Variants of a minibinder against a GrpB family protein

Our target was a GrpB family protein from Micrococcales. Its binding site spanned the face of a helix and a neighbouring stretch of loop, short helix and strand, with further helices alongside.

The target sequence: MTRWQLTTPESVQQALAALHEERRKLIADGIPGDLFLTGGSSLAGLLTKGDIDLHLRVTADDFAVAVSRLPCLFTAARSEIWTPWFAVFERASVPSVGVAVTVVDSEHDLRFVRSWERMGQNAAAREQYNLLKRTSADVETDKSRFFDHLAAAAS

The starting minibinder, 73 residues long: MTIRESHLYLFNVLAASLRAQGEGRTVDIYEKRFQALGGTDLSDREFARQARELILEFLLSTEVAERNRHRMF

Backbone model:
């Protein structure tokens, strides 16, 4: 049984502090791109396990450079879903940290940007997300479908 | 790490993944092509452009990229 906790304004501030620390590490190691906080820990009222989900947006010219340098801070993950425009990294710290790397304006990039913008703007979307986490037998599959629909919706 | 080494890293991650998914023959072909590109006198900018094109062609030559296109982690 997955133990969910509620993201509070205070815990969002803690996640933002983690984001700023990770930004400093990227700069120190010469890793290009703009880093953003996403995921359940980014918005008050969302259920989360407390992990930190980050989104690194890079230009096409910088993608290989960013991806090749990230192993100094993270471990490459889920290489079967990588493309020339999308990669995934993780660190098994406490809290754990995940990084999705996308080329700006690519399909995956727009999915992330639209999804989390809409999550921030739409209480019904946030409630659906929480219900999914409480009730789904396969959270990762159902979550993926949820964001496919959220990102694709006409605004 | 040089531009050439960065693109070799990306290619090698993708190649290892595709080999594990049964695409070894295709991987063998593209490894030779990537190696040949590495032996050229191209500027870093032109190398990067050609490397990205080759990596894209590599992934599109298999059905694995289409199979995984919409998955999120």
């Amino acid at each position: 049984m997955t133990r969910w906790q509620l993201t509070t304004p205070e815990s969002v501030q803690q996640a933002l502090a983690a984001l700023h620390e990770e930004r400093r590490k990227l700069i120190a190691d010469g890793i290009p791109g703009d880093l953003f906080l996403t995921g359940g820990s980014s918005l008050a009222g969302l259920l989360t396990k407390g992990d930190i989900d980050l989104h690194l947006r890079v230009t096409a010219d910088d993608f290989a450079v960013a991806v090749s340098r990230l192993p100094c801070l993270f471990t490459a993950a889920r290489s079967e879903i990588w493309t020339p425009w999308f990669a995934v990294f993780e660190r098994a710290s406490v809290p754990s940290v995940g990084v999705a790397v996308t080329v700006v304006d690519s399909e995956h990039d727009l999915r992330f940007v639209r999804s989390w913008e809409r999550m921030g703007q739409n209480a019904a979307a946030r409630e659906q997300y929480n219900l999914l986490k409480r009730t789904s037998a396969d959270v990762e599959t159902d979550k993926s479908r949820f964001f496919d629909h959220l990102a694709a919706a006409a605004s | 790490m040089t531009i050439r080494e960065s693109h070799l890293y990306l290619f090698n991650v993708l190649a290892a993944s595709l080999r594990a998914q049964g695409e070894g023959r295709t991987v063998d072909i593209y490894e030779k092509r990537f190696q040949a590109l590495g032996g050229t006198d191209l500027s870093d900018r032109e190398f990067a452009r050609q490397a990205r094109e080759l990596i894209l062609e590599f992934l599109l030559s298999t059905e694995v990229a289409e199979r995984n296109r919409h998955r999120m982690f």

All structures and binding effects here were computed, not measured. Each round made one substitution in the running best, which at first was the starting design.

The first round made S17L in the binder's first helix, where Ser17 rested against target Ser79 and hydrogen-bonded to its backbone. The predicted effect was far worse binding, and serine stayed. The variant could not be placed reliably on the target, so its contacts were uncertain. A leucine side chain cannot make that hydrogen bond, and its bulk may also have been hard to fit.

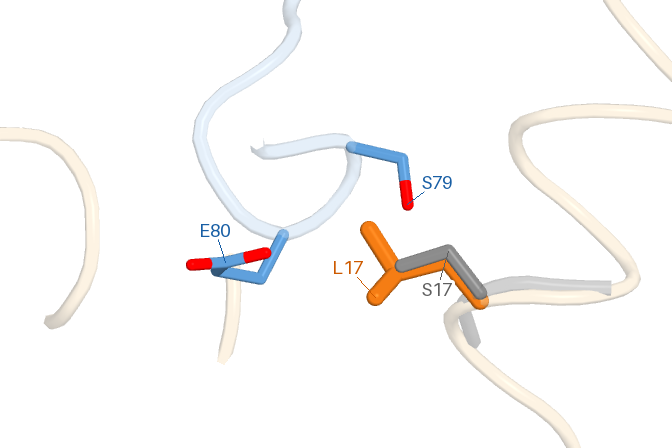
S17L near target Ser79 and Glu80, with the old side chain gray, the new one orange and target residues blue. In every panel, a dashed line is a polar contact in that particular model; the description keeps to bonds found in a majority of the models.

Round two moved to the binder's C-terminal tail with R71Q. Arg71 only grazed target Arg78, Glu80, Ile81 and Ser144. According to the prediction, the variant bound about as well as the running best. Glutamine settled against target Ile81 without evident benefit, and like every neutral substitution, it was not carried forward.

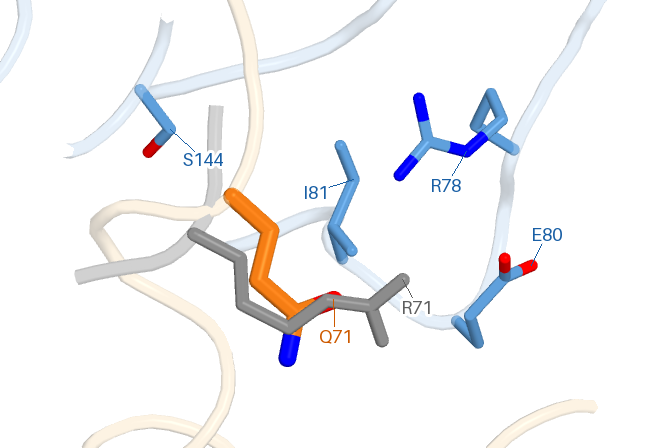
R71Q beside target Arg78, Glu80, Ile81 and Ser144.

Next came F73L, at the tip of the tail, where Phe73 lay against target Arg78, Phe86, Val88, Ala100 and Phe112. Computed affinity roughly matched the running best. Leucine retained only Phe112, while the backbone of binder Met72 gained a hydrogen bond to target His108, and binder Asn68 left target Ile81. The ring's contacts may have been worth less than they looked, or the rearrangement may have compensated.

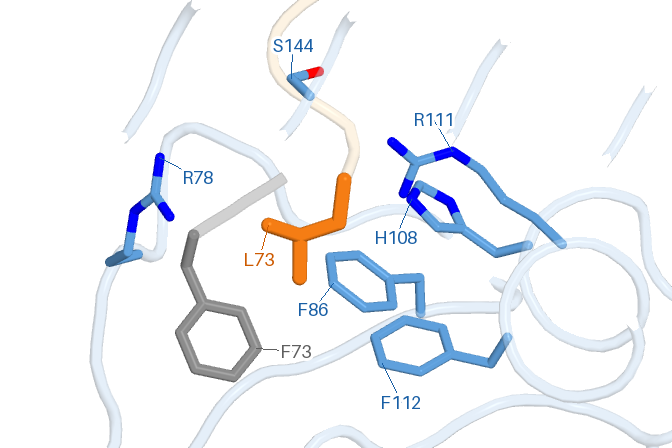
F73L near target Arg78, Phe86, His108 and Phe112, with the old binder overlaid on the new pose.

Round four, R71D, reversed the charge of the arginine that brushed target Arg78, Glu80, Ile81 and Ser144. I'd call it neutral for predicted binding. Aspartate only skimmed target Ile81, Phe86 and His108, so perhaps neither charge was held firmly enough to matter.

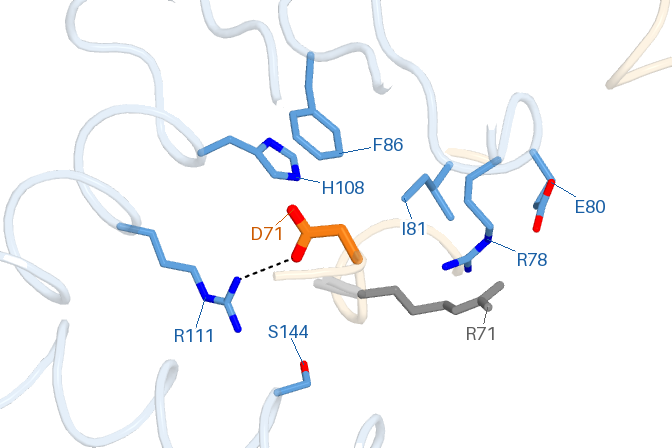
R71D among target Arg78, Glu80, Ile81, Phe86 and His108.

In round five, M72Q replaced the tail methionine that leaned on target Arg111. One would expect this variant to bind about as tightly as the running best. Glutamine lay against target His108 instead, apparently an even trade.

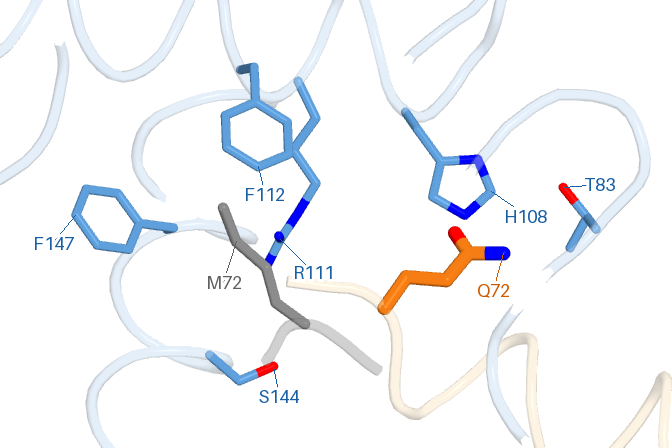
M72Q with target His108, Arg111 and Phe112.

Round six tried R71S, shortening the side chain that lightly met target Arg78, Glu80, Ile81 and Ser144. After this substitution, the binder was predicted to bind much as before. Serine made only glancing contact with target Ile81 and Ser144, suggesting that arginine's length had contributed little.

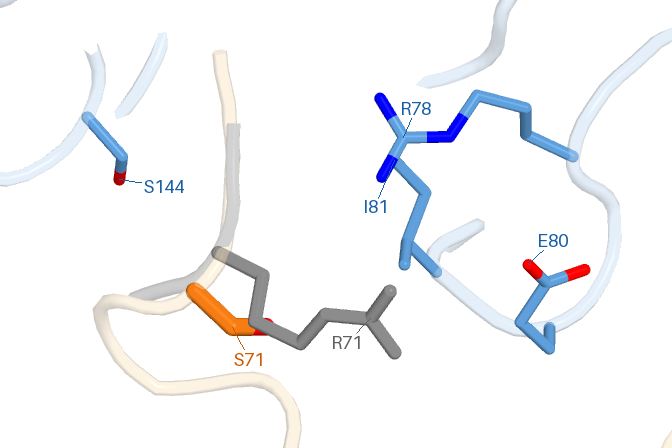
R71S beside target Arg78, Glu80, Ile81 and Ser144.

Round seven made L56V in the binder's third helix, where Leu56 sat against Pro84 and Trp85 of a target loop. The computed verdict was far better binding, and this variant became the running best. Valine touched the same residues, so the contacts alone did not explain the gain. Its shorter hydrophobic side chain may have let the helix sit more comfortably against those rigid rings.

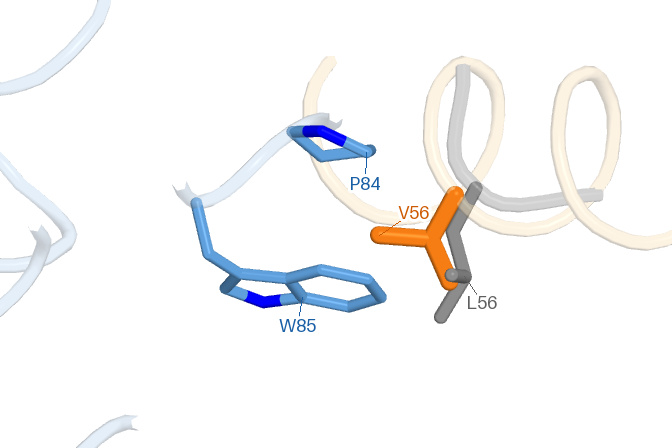
L56V against target Pro84 and Trp85.

With Val56 in place, round eight tried M72S. In this design, Met72 touched target His108, and its backbone hydrogen-bonded to target Ser144. According to the prediction, binding was essentially unchanged. Serine met target Phe86, and binder Phe73 reached target Trp116. Binder Arg71 lost both a salt bridge to target Glu80 and a close approach to the like-charged Arg78. The tail seemed able to adopt different arrangements of similar value.

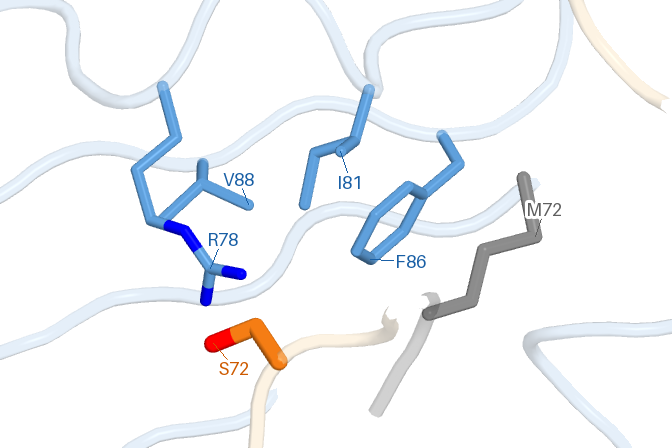
M72S near target Arg78, Ile81, Phe86 and Val88, with the old binder overlaid on the new pose.

Round nine made V13W in the first helix, where Val13 nestled against target Trp82. Predicted affinity fell sharply relative to the running best, and valine stayed. The new tryptophan touched target Ala76 and Ser79 as well as Trp82. I suspect the large ring crowded a space suited to a small side chain: touching more of the target need not mean fitting it better.

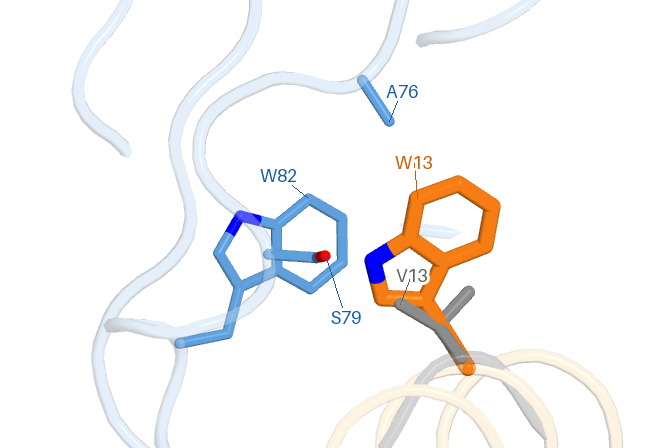
V13W with target Ala76, Ser79 and Trp82.

Round ten brought I3Y, near the start of that helix, where Ile3 scarcely reached target Val65. I'd call it a loser for predicted binding, and it was dropped. Tyrosine made fuller contact with Val65, so the contacts offered no clear reason for the loss.

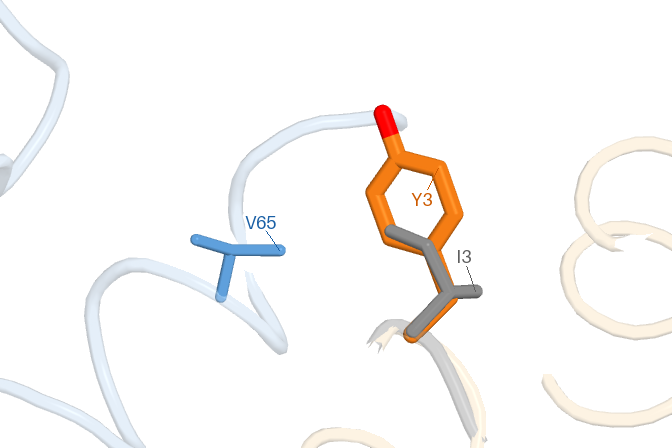
I3Y beside target Val65.

In round eleven, Y9V replaced a first-helix tyrosine lying across target Val67, Ser68 and Pro71. One would expect this variant to bind far more weakly than the running best, and it was set aside. Valine reached only Ser68. The broad ring had probably covered the nonpolar surfaces of Val67 and Pro71 in a way that a short side chain could not.

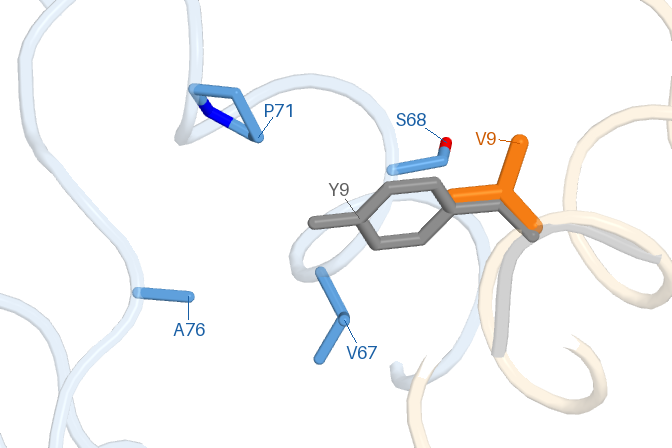
Y9V with target Val67, Ser68 and Pro71.

Round twelve, F73Y, added a hydroxyl to the binder's terminal ring. Phe73 then contacted target Arg78, Val88 and Phe112, and its backbone hydrogen-bonded to target Arg111. After the substitution, modelled binding stayed about the same. Tyrosine kept only Phe112, as leucine had, again suggesting that the other contacts were dispensable.

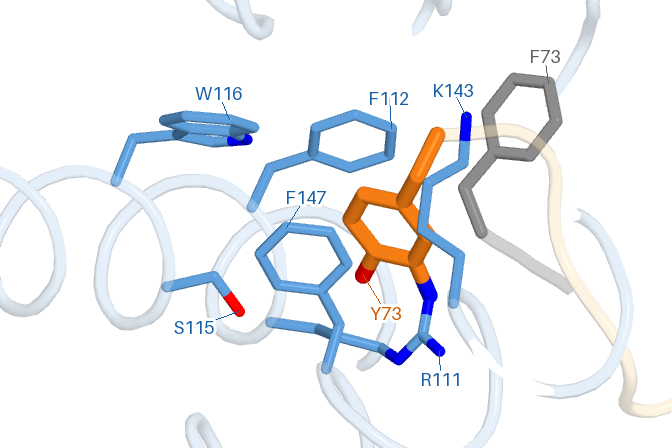
F73Y near target Arg111, Phe112 and Trp116, with the old binder overlaid on the new pose.

Round thirteen made H7F in the first helix, where His7 rested on target Ala64. The predicted effect was worse binding, so histidine stayed. Phenylalanine still touched Ala64, but binder Leu10 shifted from target Ala64 to Trp82. Binder Ser17 gained a hydrogen bond to the backbone of target Glu80, and binder Arg52 lost its packing against target Asp61. The larger, nonpolar ring may have nudged the binder into a poorer overall fit.

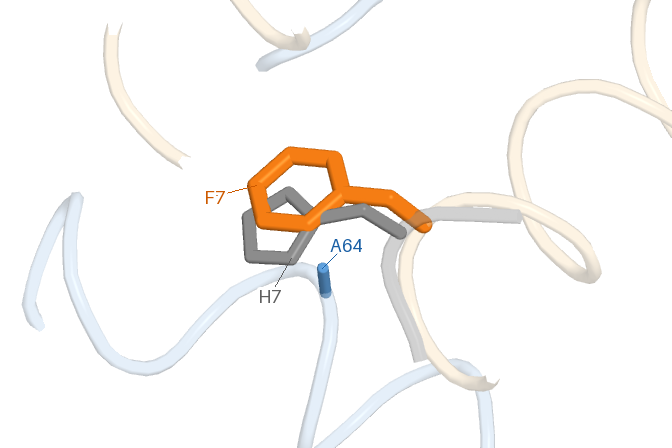
H7F beside target Ala64.

Round fourteen tried Y9S, at the ring spanning target Val67, Ser68 and Pro71. According to the prediction, the variant bound far worse than the running best, and it was discarded. Serine hardly reached Ser68. Binder Leu10 and Arg71 gained packing against target Trp82 and Glu80 respectively, while binder Arg52 lost its packing against target Asp61. Since small polar and nonpolar replacements both fared badly, the ring's reach was probably what mattered.

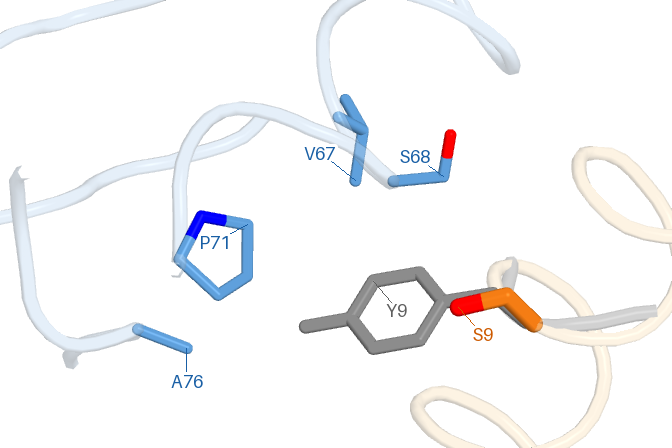
Y9S with target Val67, Ser68 and Pro71.

Round fifteen was R71Y. In the running best, Arg71 formed a salt bridge with target Glu80 and a backbone hydrogen bond to target Arg78, whose positive charge lay near its own. Computed affinity stayed about level. Tyrosine lay against target Ile81, Phe86 and Val88, and binder His70 gained hydrogen bonds to target Arg111 and Asp148. Binder Met72 moved from target His108 to Trp116, and binder Asn68 lost its hydrogen bond to the backbone of target Glu80. Gains and losses apparently cancelled, or were all small.

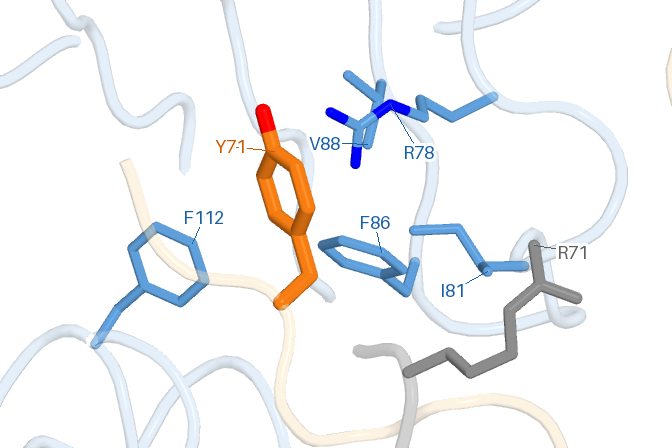
R71Y near target Ile81, Phe86 and Val88, with the old binder overlaid on the new pose.

Round sixteen made L59Y in the third helix, where Leu59 met target Thr83 and Pro84. I'd call it a winner for predicted binding, and it joined L56V in the running best. Tyrosine kept those contacts and extended to target Trp85. Its ring plausibly covered more of the loop, since aromatic faces tend to pair well with proline and tryptophan.

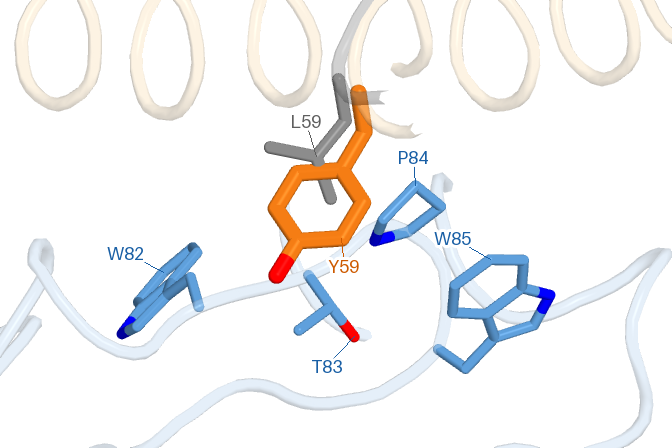
L59Y with target Trp82, Thr83, Pro84 and Trp85.

Round seventeen tried M72Y, with Met72 now resting against target Arg111 and Asp148. One would expect this variant to bind about as tightly as the running best. Tyrosine merely brushed target His108, which suggested that methionine's contacts had added little.

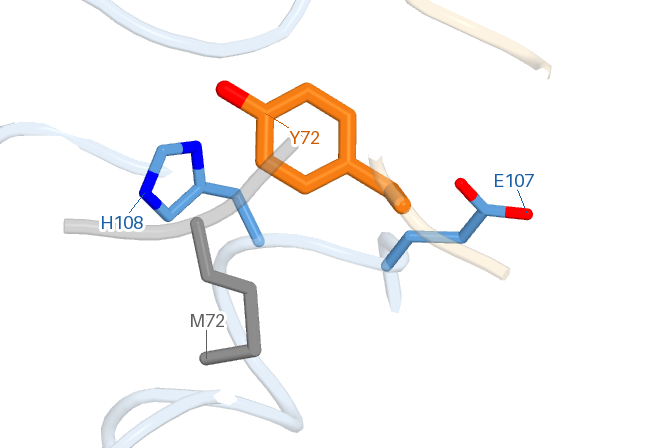
M72Y near target Glu107 and His108, with the old binder overlaid on the new pose.

In round eighteen, R52P replaced a third-helix arginine that lay against target Asp61 and formed a salt bridge with it. Afterwards, the binder was predicted to bind much as before. Proline made no consistent target contact. Salt bridges exposed to water often contribute little, which may have applied here, though proline's tendency to disrupt helices would still make me cautious.

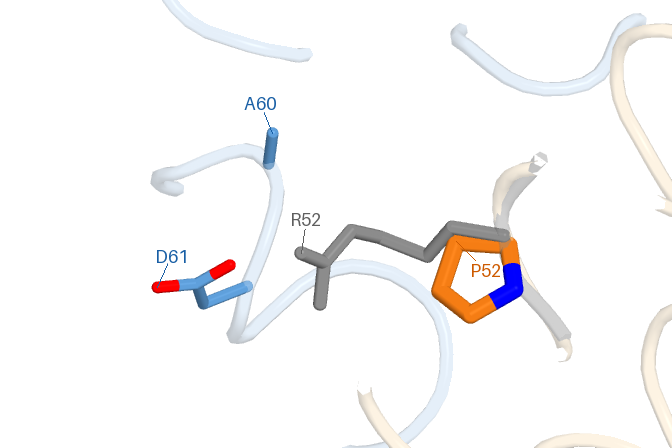
R52P beside target Ala60 and Asp61.

Round nineteen made L60I in the same helix, where Leu60 leaned on target Trp85. The computed verdict was no real change in binding. Isoleucine only grazed Trp85, so this contact was probably peripheral.

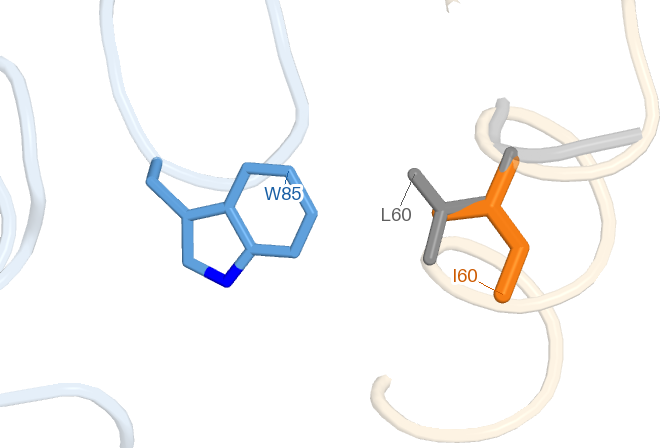
L60I beside target Trp85.

The best design overall carried L56V and L59Y. It had a confidently modelled interface and was predicted to bind far better than the starting design.

Its sequence: MTIRESHLYLFNVLAASLRAQGEGRTVDIYEKRFQALGGTDLSDREFARQARELIVEFYLSTEVAERNRHRMF

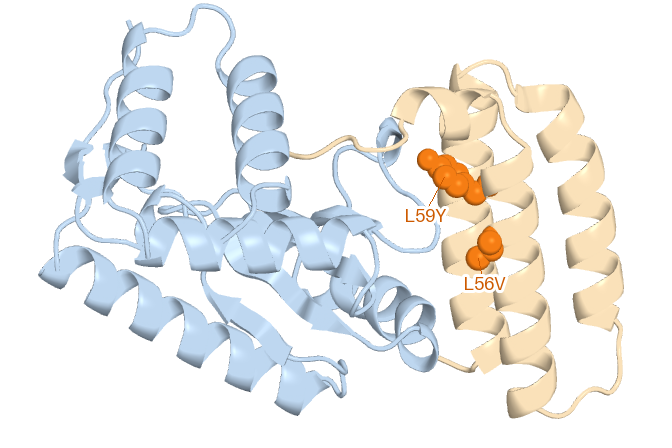
The whole final complex, with the target pale blue, the binder pale orange and the side chains that differ from the start as orange spheres.

So what did this target want from a binder? On the binder's first helix, the predictions favored a broad aromatic residue, Tyr9, across target Val67, Ser68 and Pro71. They also favored a compact hydrophobic one, Val13, against target Trp82, and a small hydrogen-bond donor, Ser17, at the backbone of target Ser79. On the third helix, they favored short, branched Val56 and aromatic Tyr59, both against the target loop around Pro84 and Trp85.

The predictions argued against shrinking binder position 9, adding bulk at 13 or 17, or introducing tyrosine at 3 or phenylalanine at 7. They were largely indifferent to the substitutions tried at 52, 60 and 71 to 73, however much the contacts changed. What they appeared to favor most was side chains of the appropriate size where the first and third helices met the target.